An antibody Fv against a gammaproteobacterial DUF3203 family protein

The surface covered by this Fv takes in a largely hydrophobic stretch of β-strands, a neighbouring polar loop and one face of a helix. It belongs to a DUF3203 family protein from Gammaproteobacteria, and the sequence used may represent only one domain. All structures and binding outcomes here are computed predictions, with no experimental measurement behind them.

Target sequence: MARKHFEHYEAISSAVPADDAFEAVIAVKRRDSDENAHVIKVANGRRYDLASEADVAAEAALTKVREVSDDGELIWEENAV

Starting Fv: VH: QVQLKESGPGLVAPSQSLSITCTVSGFSLTENHVHWVRQPPGKGLEWLGMMFAFGETSYNSALKSRLSISKDNSKSQVFLKMNSLQTDDTAMYYCASMEIVSPYVIRYWGQGTSVTVSS VL: DIVMTQSPSSLAMSVGQKVTMNCKSSQSLFLELKNKNYLAWYQQKPGQSPKLLIYFASNLESGVPDRFIGSGSGTDFTLTISSVEAEDLADYFCQQTENMPFTFGGGTKVEIK

Binder residues carry the prefix HC (heavy chain) or LC (light chain), and unprefixed residues belong to the target. Numbering runs sequentially along each chain and follows no antibody scheme.

In the starting model, HC CDR-H2 lies on the strands around Ile12, Val16, Pro17 and Val39, while HC Lys71 and HC Asn73 in the framework hydrogen-bond to Asn36 in the loop. The LC covers Phe22 and the helix from Ala51 to Glu59. Each round applies substitutions to the incumbent, the best design so far, and is judged against it.

1. With HC p.Phe54Leu + LC p.Tyr38Phe applied, predicted binding to the target is greatly reduced. In the incumbent, HC Phe54 rests on Ile12, Ser14, Ala27 and Val39, whereas LC Tyr38 has no consistent contact. The variant cannot be placed on the target with confidence, so its contacts are unknown. Leucine may fill the strand patch less well than a broad aromatic ring, but an indirect effect of removing the LC hydroxyl cannot be excluded.

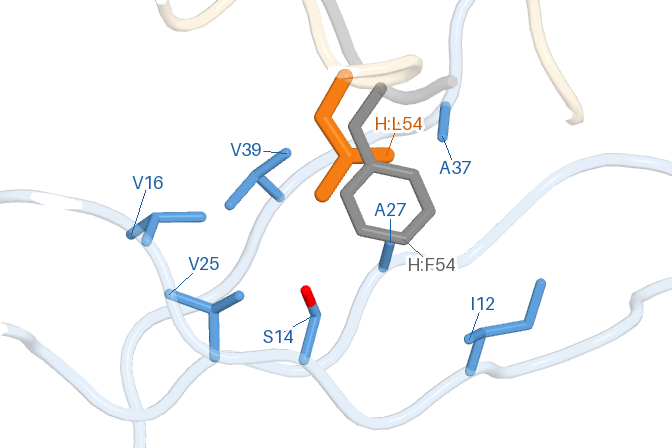
HC p.Phe54Leu beside Ile12, Ser14, Ala27 and Val39, with the old side chain in gray, the new one in orange and target residues in blue. Dashes in these pictures mark polar contacts in a single prediction; the text goes by what most predictions agree on, which may be fewer bonds.

2. Per the model, HC p.Ile100Phe + HC p.Tyr104Arg probably lowers affinity for the target. HC Phe100 keeps the isoleucine's contact with Ile12 and also reaches Arg3. HC Tyr104 lies against Met1 and Asp55 and hydrogen-bonds to the latter; the arginine instead touches Ser52 and forms a salt bridge with Asp55. These apparent gains do not explain the decline, though an exposed salt bridge may be poor compensation for an aromatic ring.

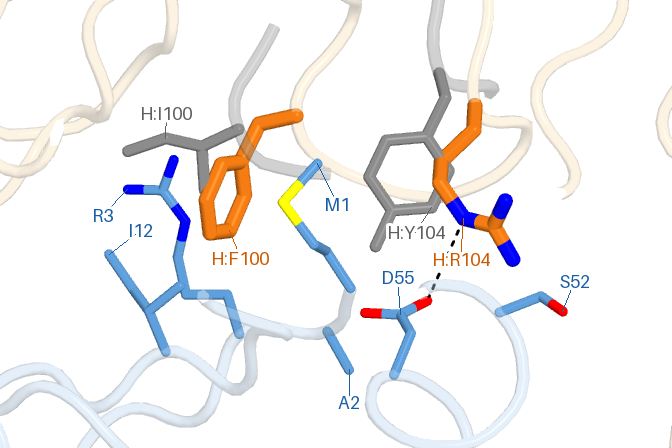
HC p.Ile100Phe + HC p.Tyr104Arg with Met1, Arg3, Ile12, Ser52 and Asp55.

3. Due to LC p.Glu98Ser + LC p.Met100Leu, the modelled interaction is undermined. LC Glu98 in CDR-L3 hydrogen-bonds to Ser52 at the start of the helix, including a backbone-to-backbone bond, while the serine only grazes Ala51 and Ser52. LC Leu100 retains the methionine's contact with Phe22 but not with Ala51. A looser hold on this end of the helix is a plausible cause.

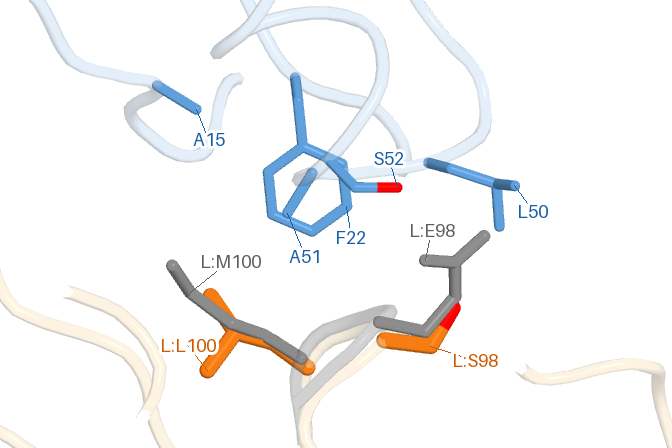
LC p.Glu98Ser + LC p.Met100Leu near Phe22, Ala51 and Ser52.

4. If the binder takes on HC p.Thr30Met + HC p.Ser102Leu, its engagement with the target is expected to be impaired. HC Met30 meets Lys29 and Asp34 just as the threonine does, and HC Leu102 gives up the serine's faint contact with Met1. Elsewhere, HC Phe54 leaves Val39 and HC Lys71 loses its hydrogen bond to Asn36. The extra bulk seems to unsettle existing contacts without finding new ones.

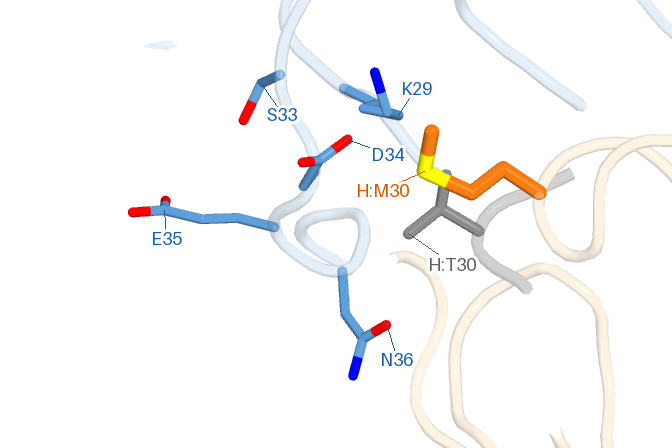
HC p.Thr30Met alongside Lys29, Asp34 and Asn36.

5. The HC p.Phe52Tyr + HC p.Ser102Leu variant is predicted to be a worse binder than the incumbent. HC Tyr52 stays on Pro17 and adds a hydrogen bond to the Ala15 backbone. HC Leu102, like the serine, only brushes Met1. The contacts offer no clear reason for the loss. The leucine is shared with round 4, which makes it a suspect, but it is not tested alone.

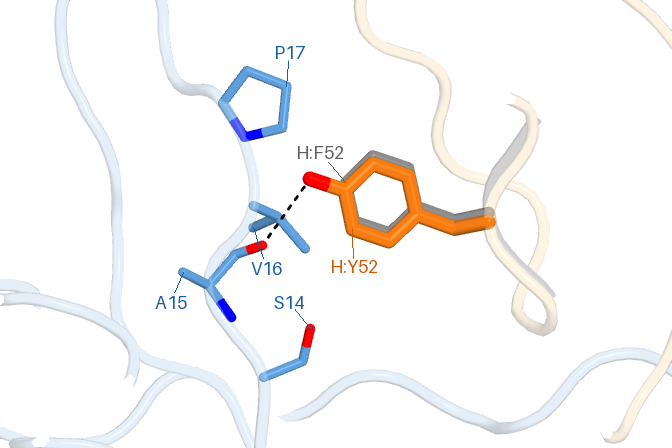
HC p.Phe52Tyr next to Ala15 and Pro17.

6. For HC p.Glu56Tyr + HC p.Glu99His, the predicted binding outlook is positive. HC Glu56 touches only Val16, whereas the tyrosine spreads over Val16, Pro17 and Val39. An aromatic ring plausibly suits this nonpolar surface better than a carboxylate, which is costly to strip of water. HC His99 comes into light contact with Arg3, where the glutamate has no steady partner. HC Tyr104 trades its Met1 contact and Asp55 hydrogen bond for a bond to the Ala51 backbone, and LC Tyr38 reaches Ser52. The credit cannot be divided, and both substitutions are carried forward.

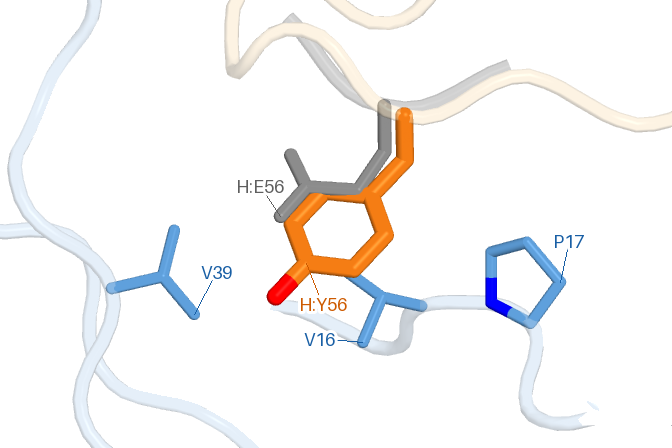
HC p.Glu56Tyr with Val16, Pro17 and Val39.

7. With LC p.Glu98Ile + LC p.Met100Leu applied, predicted binding is roughly maintained. LC Ile98 lies against Leu50 as the glutamate now does, and it hydrogen-bonds to Ser52 through its backbone. LC Leu100 keeps the Phe22 contact, although LC Asn99 loses its own. Position 98 therefore seems not to need a carboxylate. The result also casts suspicion on the serine in round 3, though the background differs. The incumbent stays.

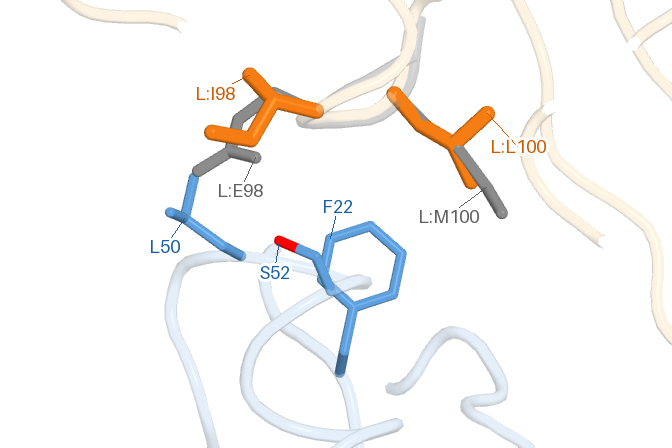
LC p.Glu98Ile + LC p.Met100Leu beside Phe22, Leu50 and Ser52.

8. Per the model, LC p.Leu31Val + LC p.Leu33Ala probably boosts affinity. Both positions are in CDR-L1, facing the helix. LC Leu31 sits against Ser52 and Val56, which the valine only skims, and LC Ala33 preserves the leucine's contact with Val56. No added contact accounts for the gain. Smaller side chains may let the loop settle more easily or leave less hydrophobic surface exposed. The pair joins the incumbent.

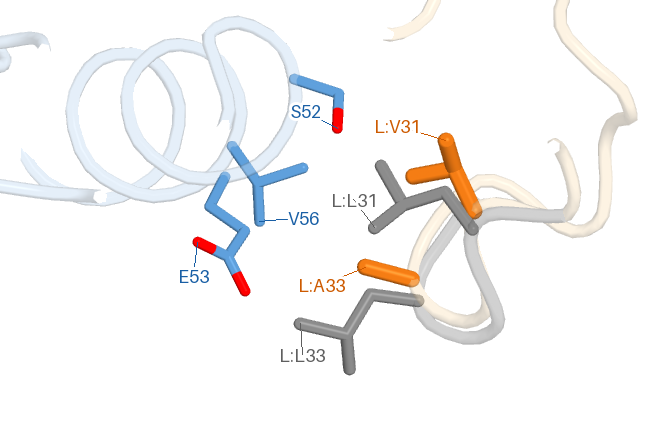
LC p.Leu31Val + LC p.Leu33Ala facing Ser52, Glu53 and Val56.

9. Due to HC p.Ala53Gln + HC p.Phe54Asn, the computed interaction is weakened. HC Gln53 reaches Ile12, where the alanine only grazes Asn36. HC Asn54, however, keeps just Val39 from the ring's contacts with Ser14, Ala27 and Val39. HC Thr30 and HC Glu31 lose their polar links to Lys29, and HC Lys71 releases Asn36. New contacts with Met1, Pro17 and Ala51 evidently do not compensate. As in round 1, a smaller residue at HC 54 may leave the strand patch poorly covered.

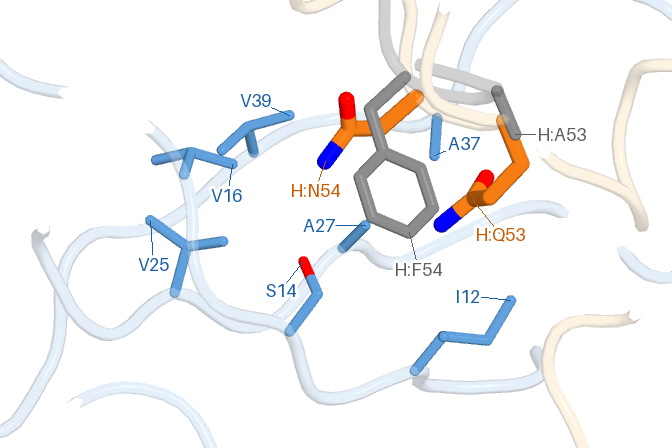
HC p.Ala53Gln + HC p.Phe54Asn near Ile12, Ser14, Ala27 and Val39.

10. If the binder takes on HC p.Thr30Val + HC p.Phe52Leu, its predicted engagement is largely preserved. Valine has the shape of threonine but no hydroxyl, so the hydrogen bond to Lys29 gives way to packing against Lys29, Asp34 and Glu35. HC Leu52 holds Val16 but loses Pro17. The contacts of HC Phe54 with Val39 and HC Tyr104 with Asp55 also lapse. Neither the hydroxyl nor the HC 52 ring appears essential, and the incumbent is retained.

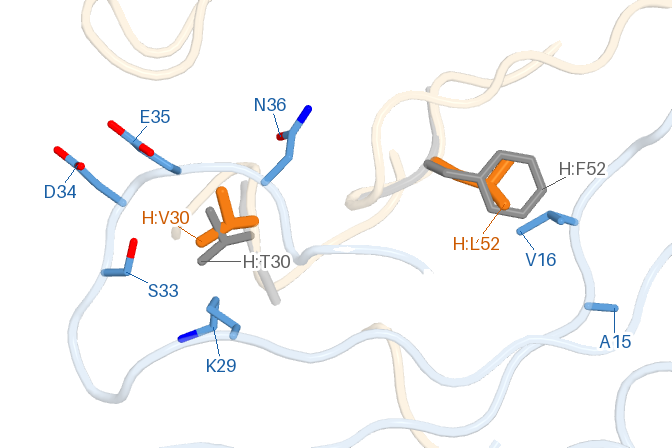
HC p.Thr30Val + HC p.Phe52Leu with Val16, Lys29, Asp34 and Glu35.

11. The HC p.Ile100Ala + HC p.Pro103Met variant is modelled as about as good a binder as the incumbent. HC Ala100 only skims Met1 and Ile12, giving up the isoleucine's firmer contact with Ile12, and neither residue at HC 103 has a steady partner. HC Val101 moves onto Ala2 and Ile12, and HC Tyr104 regains its Asp55 hydrogen bond, while HC Glu31 loses salt bridges to Arg3 and Lys29. CDR-H3 seems able to rearrange so that gains offset losses. Neither substitution is kept.

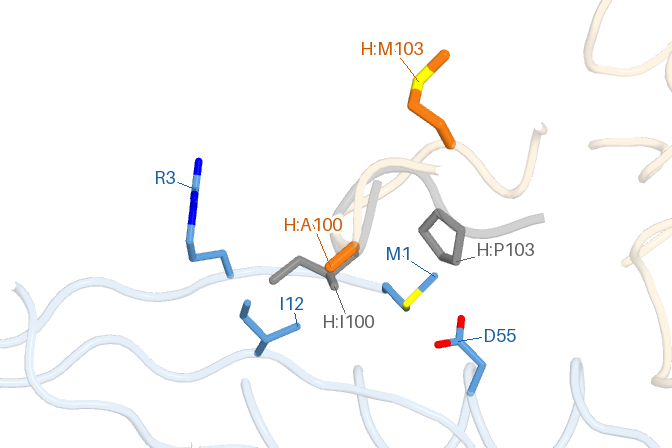
HC p.Ile100Ala + HC p.Pro103Met near Met1, Arg3, Ile12 and Asp55.

12. For HC p.Ala53Ser + LC p.Glu98Ile, the computed binding outlook is favorable. HC Ser53 lightly touches Ile12 as well as Asn36, which the alanine already grazes. LC Ile98 drops the glutamate's Leu50 contact but holds Ser52 through backbone hydrogen bonds. HC Phe54 gains Ile12 and Val16, and HC Ser58 reaches Pro17. Meanwhile HC Phe52 leaves Val16, and HC Thr30 and HC Glu31 lose their polar links to Lys29. Better seating of HC Phe54 may outweigh those losses. LC Ile98 is also part of the neutral pair in round 7, which hints at a role for the serine without isolating it. Both are carried forward.

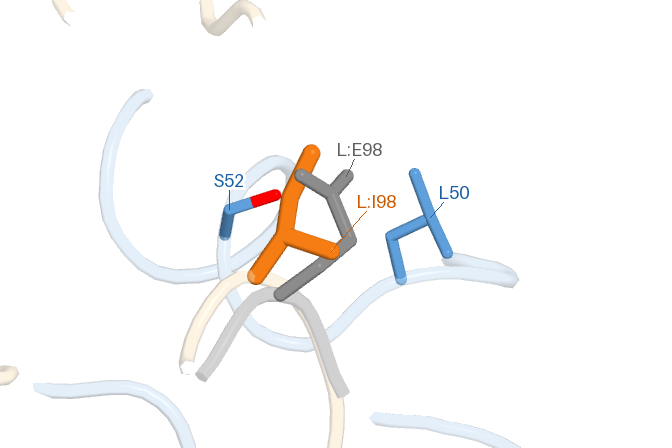
LC p.Glu98Ile beside Leu50 and Ser52.

13. With LC p.Lys34Ile + LC p.Ile98Pro applied, binding is predicted to be reduced. LC Lys34 lies along Val56 and forms a salt bridge with Glu59, and the isoleucine keeps neither contact. LC Pro98 retains the backbone-to-backbone bond with Ser52 but loses the other backbone bond to that residue, consistent with proline having no amide hydrogen. Either loss could loosen the hold on the helix.

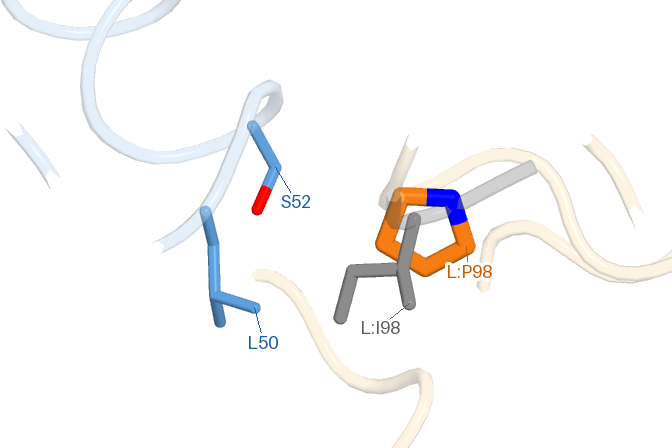
LC p.Ile98Pro next to Leu50 and Ser52.

14. Per the model, HC p.Thr30Pro + HC p.Ser53Tyr probably lowers affinity sharply. HC Pro30 loses the threonine's contact with Asp34. HC Tyr53 extends onto Ile12 and Ala27, well beyond the serine's light touch, and HC Phe54 loses Ile12. HC Lys71 and HC Asn73 both lose their hydrogen bonds to Asn36. The tyrosine may compete for space with the neighbouring ring, and the proline may distort CDR-H1.

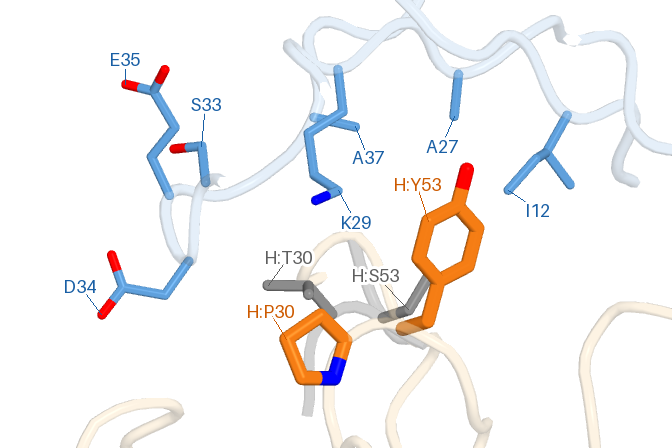
HC p.Thr30Pro + HC p.Ser53Tyr with Ile12, Ala27, Lys29 and Asp34.

15. Due to HC p.Ser53Asn + HC p.Ser58Phe, the predicted interaction is severely undermined. HC Asn53 brushes Ile12 and Asn36 much as the serine does. HC Phe58 keeps Pro17 and extends to Phe22, while LC Asn99 loses its contact with Phe22. The new ring may crowd the place where the two chains meet the target, but the contacts do not explain so large a drop.

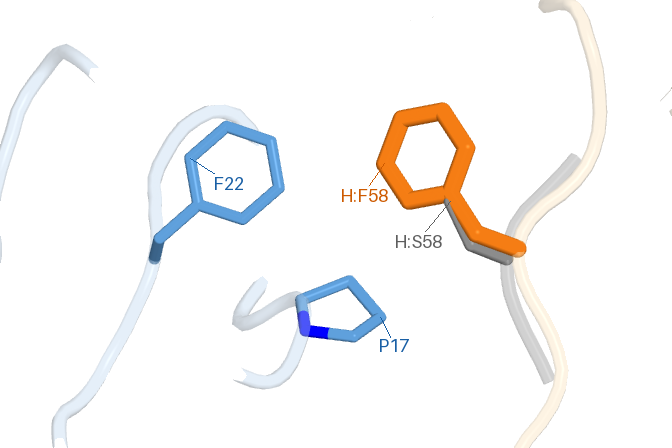
HC p.Ser58Phe beside Pro17 and Phe22.

16. If the binder takes on HC p.Ser53Ala + HC p.Tyr56Asp, its engagement is expected to be greatly impaired. HC Ala53 still grazes Asn36 but no longer Ile12, and HC Phe54 also loses Ile12. HC Asp56 touches Val16 alone, where the tyrosine covers Val39 too. This reverses the HC part of round 12 and returns an acid to the nonpolar surface of round 6, so both substitutions may contribute.

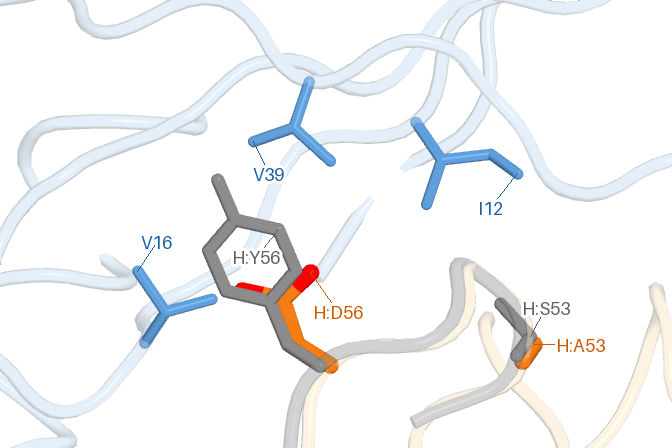
HC p.Ser53Ala + HC p.Tyr56Asp near Ile12, Val16 and Val39.

The best design overall is the incumbent from round 12, carrying HC p.Ala53Ser + HC p.Glu56Tyr + HC p.Glu99His + LC p.Leu31Val + LC p.Leu33Ala + LC p.Glu98Ile. It is predicted to bind far better than the starting Fv, and its interface is modelled with confidence.

Final Fv: VH: QVQLKESGPGLVAPSQSLSITCTVSGFSLTENHVHWVRQPPGKGLEWLGMMFSFGYTSYNSALKSRLSISKDNSKSQVFLKMNSLQTDDTAMYYCASMHIVSPYVIRYWGQGTSVTVSS VL: DIVMTQSPSSLAMSVGQKVTMNCKSSQSLFVEAKNKNYLAWYQQKPGQSPKLLIYFASNLESGVPDRFIGSGSGTDFTLTISSVEAEDLADYFCQQTINMPFTFGGGTKVEIK

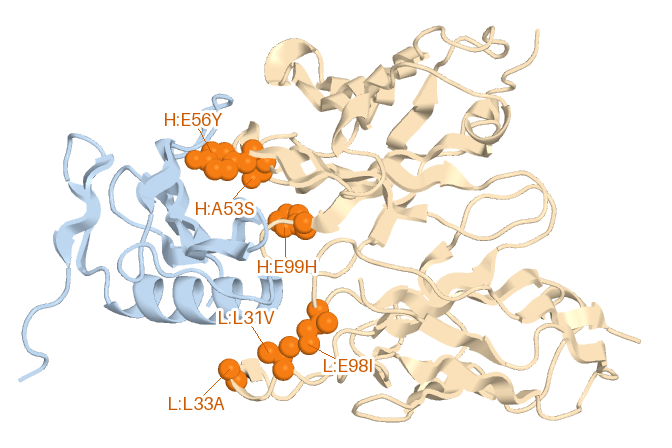
The final complex, with the target in pale blue, the binder in pale orange and side chains that differ from the start as orange spheres.

Because every round pairs substitutions, preferences at single positions remain inferences. On the strands, the predictions favor aromatic cover: HC Phe54 over Ile12, Ser14, Val16, Ala27, Ala37 and Val39, with HC Tyr56 beside it on Val16 and Val39. Small residues at HC 53 and HC 58, serine in the best design, appear to leave room for this arrangement. At the polar loop, the favored design keeps HC Lys71 and HC Asn73 hydrogen-bonded to Asn36.

On the helix, the predictions favor small nonpolar residues at LC 31 and LC 33, LC Lys34 paired with Glu59, HC Tyr104 against Asp55, and an LC 98 residue whose backbone can bond fully to Ser52. LC Asn99 and LC Met100 cover Phe22 and Ala51 alongside. Conservative changes at HC 30 and HC 52, and a smaller residue at HC 100, can be tolerated. The predictions argue against shrinking HC 54, placing an acid at HC 56, adding bulk at HC 53, HC 58 or HC 102, and introducing proline at HC 30 or LC 98.